The target was a STAS domain-containing protein from Bacteria candidate phyla: MKLYLEKKASYSLLKISGNIYLDDLKELRETMQTLANQNKPLIIDLRNLKNAHYKIGLLLRGIKRLFLKRCLPLKIVCKDPYILTVISLFDYDIVYDTTKDLVSAKNIVELKI

The starting antibody Fv, numbered sequentially along each chain, was: VH: QVQLVQSGAEVKKPGASVKVSCKASGYTFTDHGMSWVRQAPGQGLEWMGVISNVGITFYAQKLQGRVTMTTDTSTSTAYMELRSLRSDDTAVYYCARLKRGSIDVWGQGTTVTVSS VL: DIQMTQSPSSLSASVGDRVTITCRASEDLFYNLSWYQQKPGKAPKLLIYAADLLHTGVPSRFSGSGSGTDFTLTISSLQPEDFATYYCQQFYPPSTFGQGTKLEIK

All structures and outcomes here were computed, by predicting each complex and assessing its interface, and none was measured.

## Design 1: VL D28W

Here is what VL D28W did to this binder: it lowered predicted affinity. The CDR-L1 aspartate had formed a salt bridge with target R29. Tryptophan only lay against that arginine, and VL L53 lost contact with target L68. Packing was apparently a poor substitute for the charge pair.

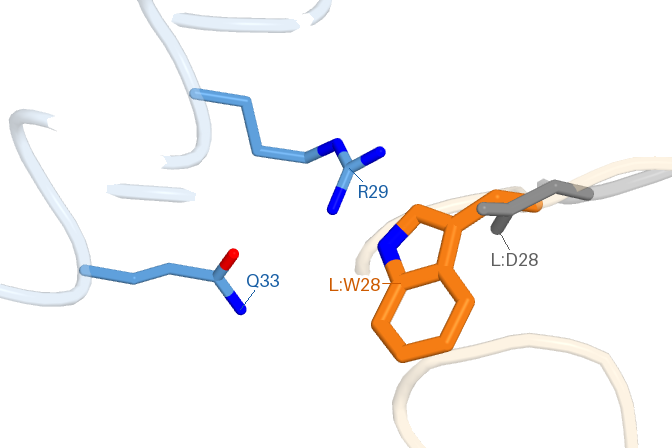
VL D28W beside target R29 and Q33, with the old side chain gray, the new one orange and target residues blue. In every panel, a dashed line is a polar contact in that particular model; a bond that most other predictions lack is treated as absent in the text.

## Design 2: VH I56L/G101E

As for VH I56L/G101E, predicted binding suffered badly. In CDR-H2, I56 had rested against target L89, while G101 in CDR-H3 had made a backbone-to-backbone hydrogen bond with target F90. The edited binder could not be placed reliably, and this design alone could not apportion the blame.

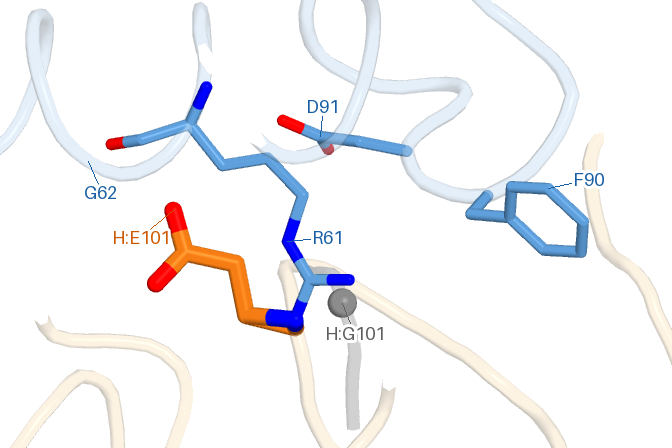
VH G101E with target R61, G62, F90 and D91.

## Design 3: VL F30Y

With VL F30Y, the modelled association seemed to deteriorate sharply. This CDR-L1 phenylalanine had nestled among target helix residues R29, Q33, L59, G62 and I63. Tyrosine added only a hydroxyl, yet no dependable binding arrangement emerged. Burying a polar group in that partly hydrophobic patch may have been costly.

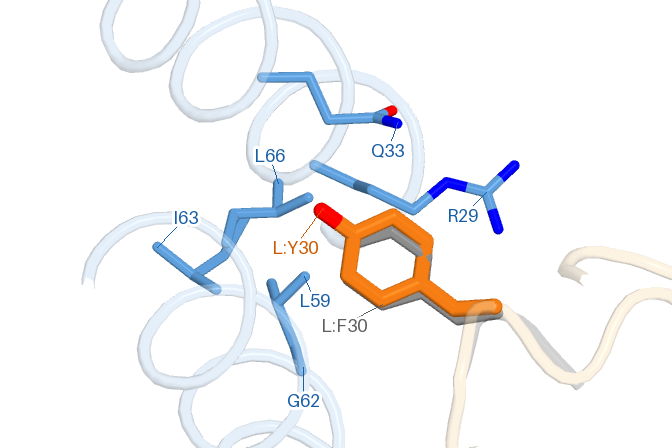
VL F30Y laid onto the earlier pose, with target R29, Q33, L59, G62, I63 and L66.

## Design 4: VL F91H/Y92F

According to the prediction, VL F91H/Y92F likely diminished binding greatly. In CDR-L3, F91 had grazed target L58, and Y92 had packed against target K55 and L58. One ring became more polar and the other lost its hydroxyl, but the resulting complex was too uncertain to show which mattered.

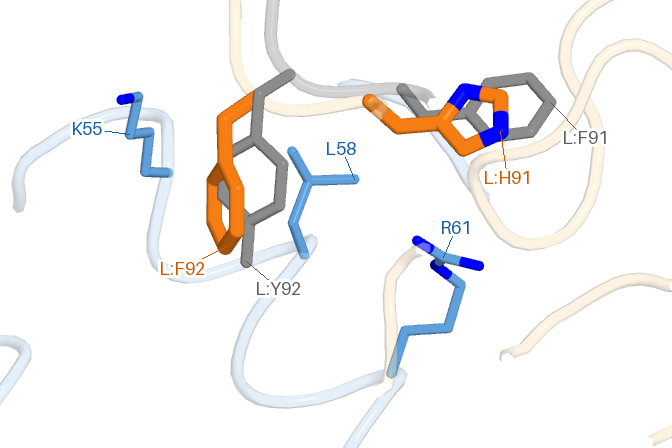
VL F91H/Y92F with target K55, L58 and R61.

## Design 5: VH L98I

VH L98I kept predicted affinity about unchanged. Moving the side-chain branch nearer the CDR-H3 backbone reduced packing against target F90 to a glancing touch. Contacts elsewhere with target T85, G62 and L68 also lapsed, at little apparent cost. The edit was not kept.

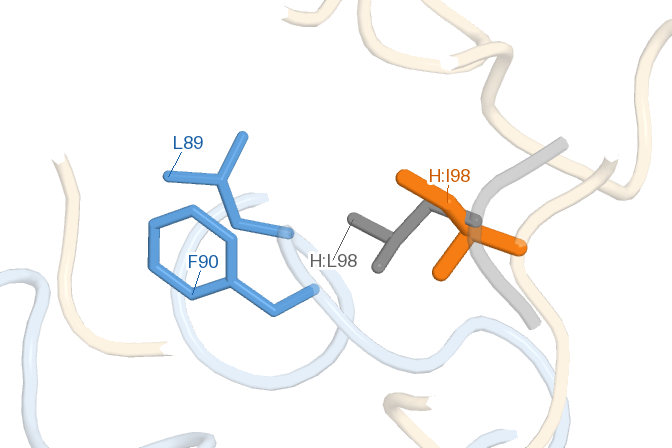
VH L98I with target L89 and F90.

## Design 6: VH G101T/VL Y31D

In the case of VH G101T/VL Y31D, computed binding suffered severely. The glycine had hydrogen-bonded to the backbone of target F90, and the CDR-L1 tyrosine had covered target G62, R65 and L66. No trustworthy pose remained. Either a branched residue in CDR-H3 or the loss of the aromatic ring could have been responsible.

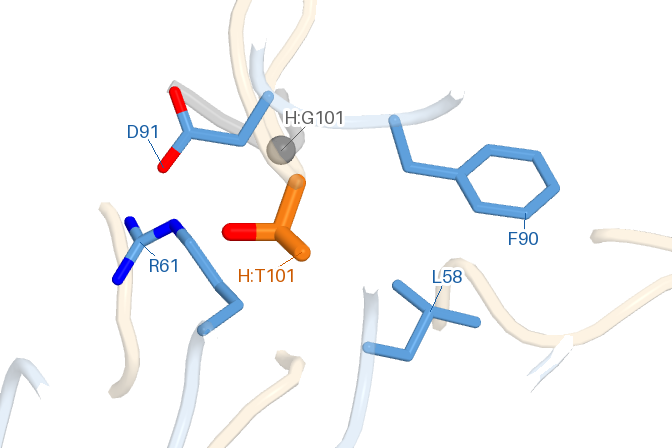
VH G101T laid onto the earlier pose, with target L58, R61, F90 and D91.

## Design 7: VH G101E

With VH G101E alone, the modelled association seemed to deteriorate steeply. Glycine had bonded to the backbone of target F90, whereas glutamate left the binder without a settled placement. This edit was thus enough to produce a loss like that in design 2. Repulsion from nearby target D91 was one possible cause.

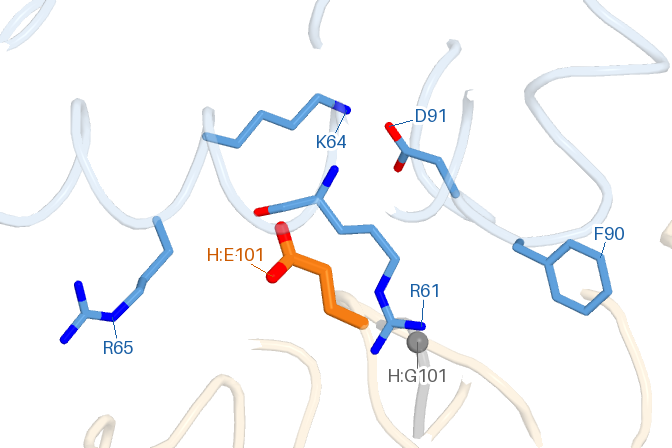
VH G101E with target R61, K64, R65, F90 and D91.

## Design 8: VH D31L/VL D52Y

By the model's account, VH D31L/VL D52Y likely weakened binding greatly. In CDR-H1, D31 had packed against and hydrogen-bonded to target Y92. In CDR-L2, D52 had formed salt bridges with target R65 and K69. With both carboxylates gone, the pose was uncertain and their contributions could not be separated.

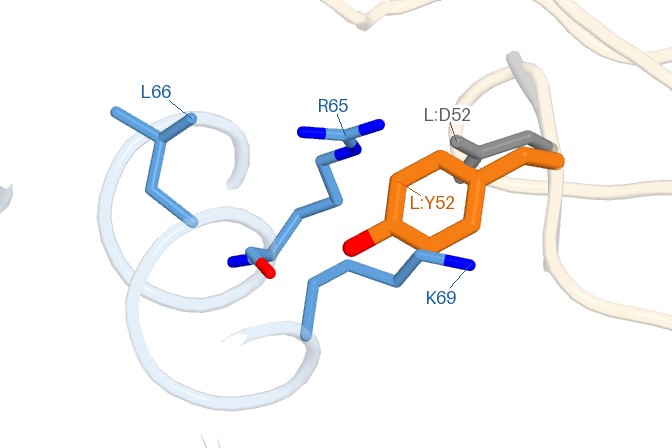
VL D52Y laid onto the earlier pose, with target R65, L66 and K69.

## Design 9: VH F58W/G101F

VH F58W/G101F left predicted affinity roughly where it was. The CDR-H2 tryptophan retained contacts with target Y54 and F90 and reached L89. VH F101 exchanged the backbone bond with target F90 for one with R61, and lay against target R61 and K64. Elsewhere, VH D31 gained a hydrogen bond to target Y96, while VL L53 parted from target L68. A large residue could therefore be accommodated at VH 101, at least in this pairing, but neither edit was kept.

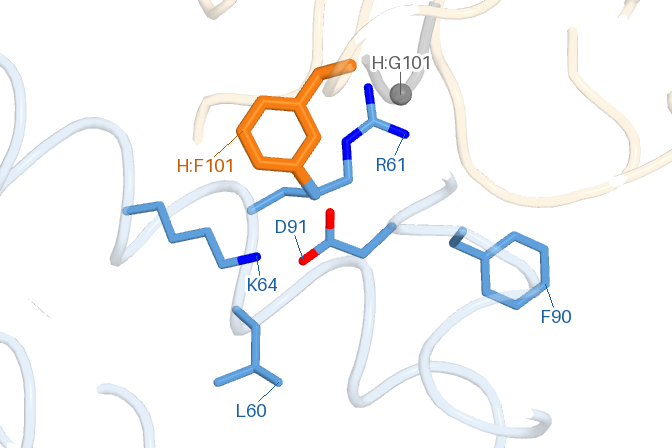
VH G101F with target L60, R61, K64, F90 and D91.

## Design 10: VH K99R

As for VH K99R, predicted binding improved. The CDR-H3 lysine had scarcely reached target D93, whereas arginine packed against it and formed a salt bridge. Its broad guanidinium group suits a carboxylate, which probably outweighed the lost contact between VL L53 and target L68. This replaced the starting sequence as the best design so far.

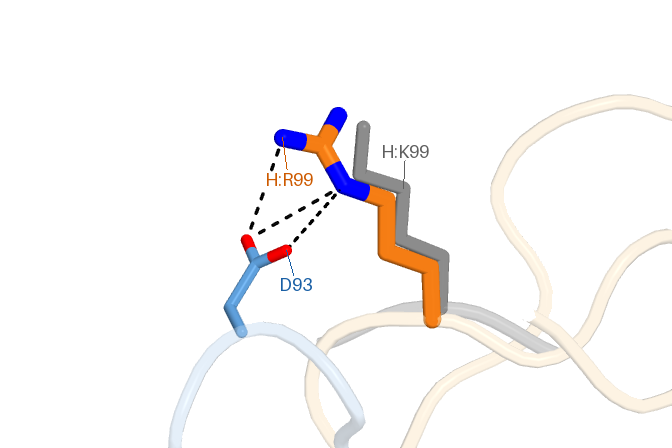
VH K99R with target D93.

## Design 11: VH V54R

With VH V54R, the modelled association seemed to deteriorate greatly. The CDR-H2 arginine preserved valine's contact with target T85 and added a hydrogen bond to it. However, VH D31 lost its hydrogen bond to target Y92, and VH R99 its packing against target D93. The long side chain may have disturbed the surrounding fit.

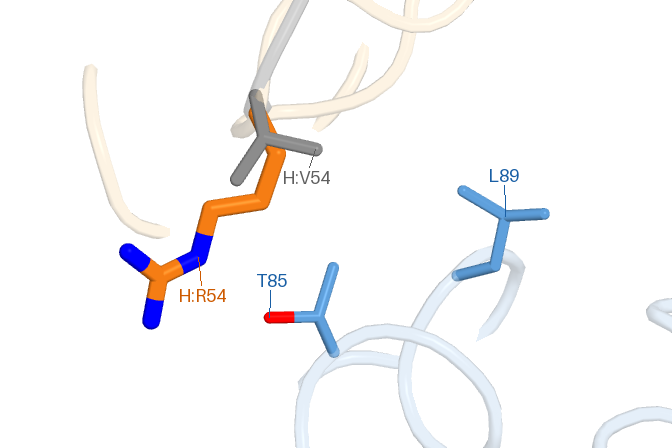
VH V54R with target T85 and L89.

## Design 12: VL D52F

From what the model said, VL D52F likely diminished binding severely. Phenylalanine could not replace the salt bridges to target R65 and K69, and no reliable complex emerged. Together with design 8, this suggested that the basic patch needed an acidic partner at this position.

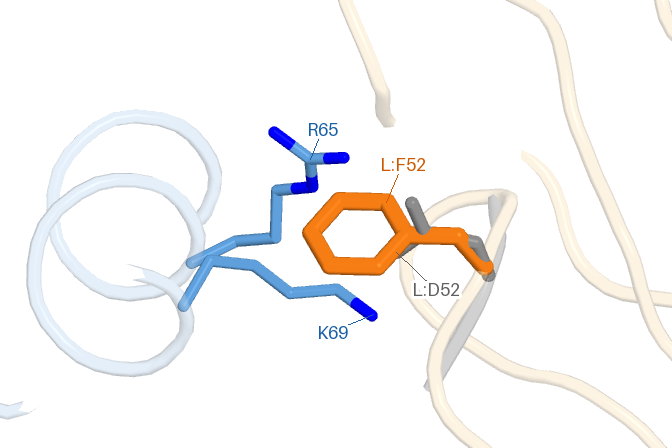
VL D52F laid onto the earlier pose, with target R65 and K69.

## Design 13: VH D31K/N53H

VH D31K/N53H raised predicted affinity. In CDR-H2, N53 had only brushed target Y92, but histidine hydrogen-bonded to target S88 and packed against S88, L89 and Y92. VH K31 still touched target Y92 without aspartate's hydrogen bond, and packing lapsed between VH R99 and target D93, and between VL Y31 and target G62. Histidine's polar ring plausibly suited this mixed surface, though neither edit was tested alone. Both were carried forward.

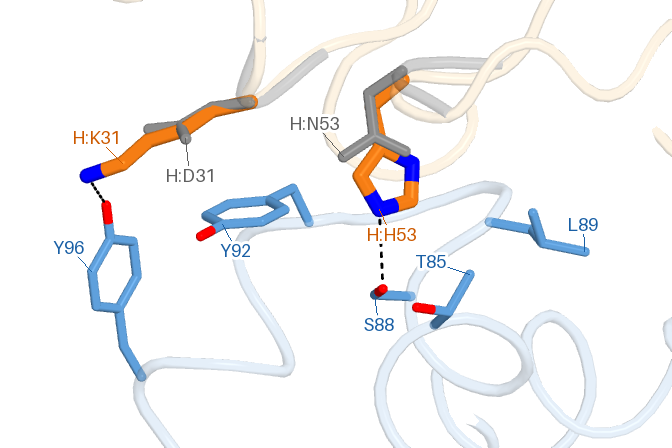
VH D31K/N53H with target T85, S88, L89, Y92 and Y96.

## Design 14: VH L98G/VL D28E

For VH L98G/VL D28E, computed binding suffered. Glycine gave up leucine's packing against target F90. Glutamate touched target R29 but lost the salt bridge, suggesting that length mattered as well as charge. Either loss could have explained the decline, which came despite VL Y31 regaining target G62.

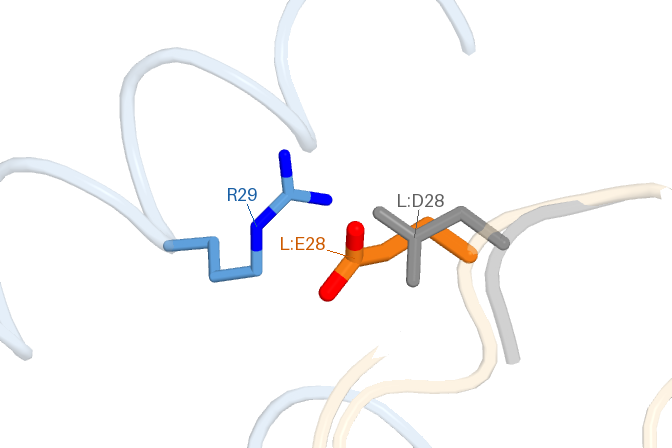
VL D28E with target R29.

## Design 15: VH G101A

With VH G101A, the modelled association seemed to improve. Alanine preserved the backbone hydrogen bond with target F90 and added packing against target R61. VH R99, VL Y31 and VL L53 also recovered their packing against target D93, G62 and L68, respectively. A methyl group apparently added contact without upsetting the loop, and this became the best design so far.

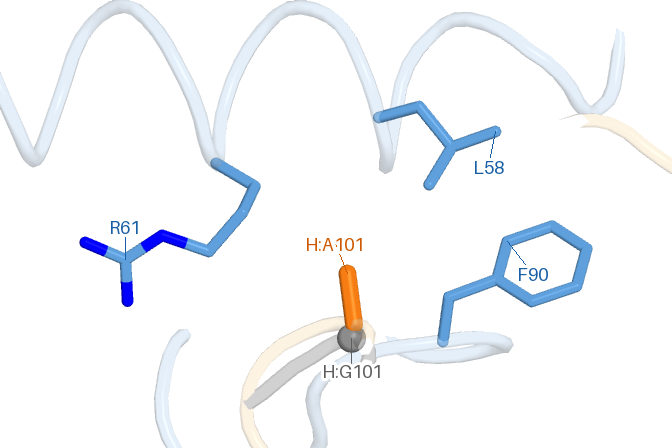
VH G101A with target L58, R61 and F90.

## Design 16: VL P93G

According to the model, VL P93G likely had little effect on binding. The CDR-L3 proline had rested on target Y54 and F90, while glycine merely skimmed target K55. VH R100 shifted its packing from target D91 to D93 and the like-charged R61, losing its backbone bond to D91, and VH A101 lost contact with target R61. These changes did not readily explain the even outcome, and proline was retained.

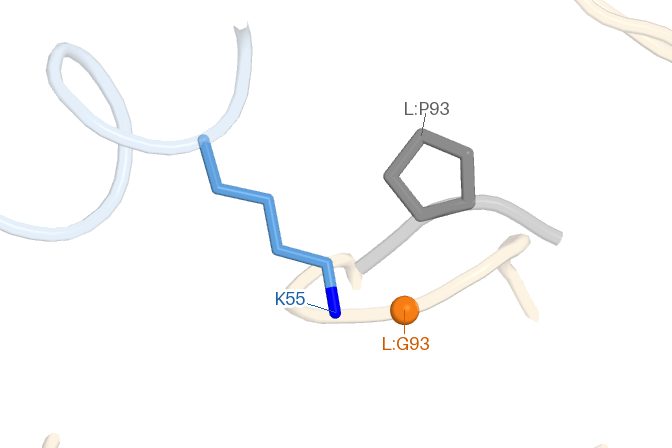
VL P93G near target K55, with the old binder laid onto the new pose.

## Design 17: VL L53D

VL L53D lowered predicted affinity. This CDR-L2 position traded packing against target R65 and L68 for a salt bridge with K69. Contacts appeared elsewhere with target L89, R61 and Y54, but VH R99, R100 and A101 each lost a packing contact. The new charge pair apparently failed to repay those losses.

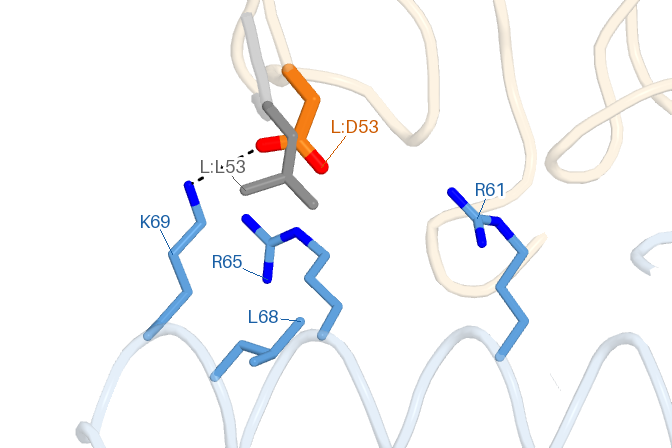
VL L53D with target R61, R65, L68 and K69.

## What the predictions favored

The best design overall was design 15, carrying VH D31K/N53H/K99R/G101A with VL unchanged. It was predicted to bind far better than the start, and its interface was modelled with confidence.

Its sequence was: VH: QVQLVQSGAEVKKPGASVKVSCKASGYTFTKHGMSWVRQAPGQGLEWMGVISHVGITFYAQKLQGRVTMTTDTSTSTAYMELRSLRSDDTAVYYCARLRRASIDVWGQGTTVTVSS VL: DIQMTQSPSSLSASVGDRVTITCRASEDLFYNLSWYQQKPGKAPKLLIYAADLLHTGVPSRFSGSGSGTDFTLTISSLQPEDFATYYCQQFYPPSTFGQGTKLEIK

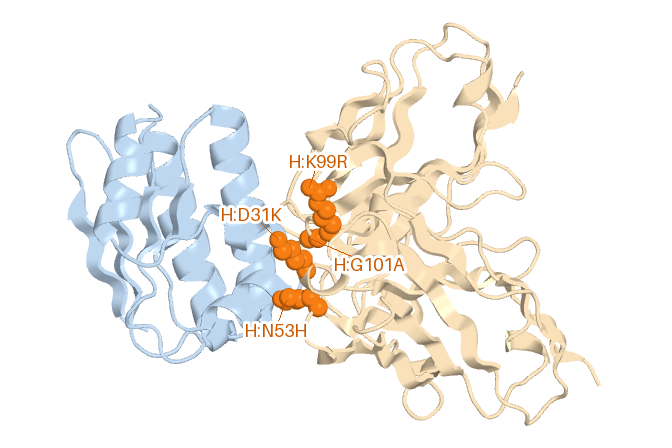
The final complex, with the target pale blue, the binder pale orange and side chains that differ from the start as orange spheres.

In VL, the predictions favored aspartates at 28 and 52, facing target R29 and the R65 and K69 pair, respectively. Along the target helices they favored phenylalanine at VL 30 and leucine at VL 53. VL Y31, N32 and Y92 also carried contacts, though none was edited alone.

In VH, they favored arginine at 99 against target D93, and alanine at 101, which reached target R61 while keeping the backbone bond to F90. VH K31 and H53 were favored as a pair around target S88, L89, Y92 and Y96. Hydrophobic VH F58 and L98 covered target F90, and compact VH V54 met target T85.

The predictions argued against aromatic replacements for the two VL aspartates, a hydroxyl on VL F30, aspartate at VL 53, glutamate at VH 101 and arginine at VH 54. Overall, they favored extra contact from the VH loops that left the existing salt bridges intact.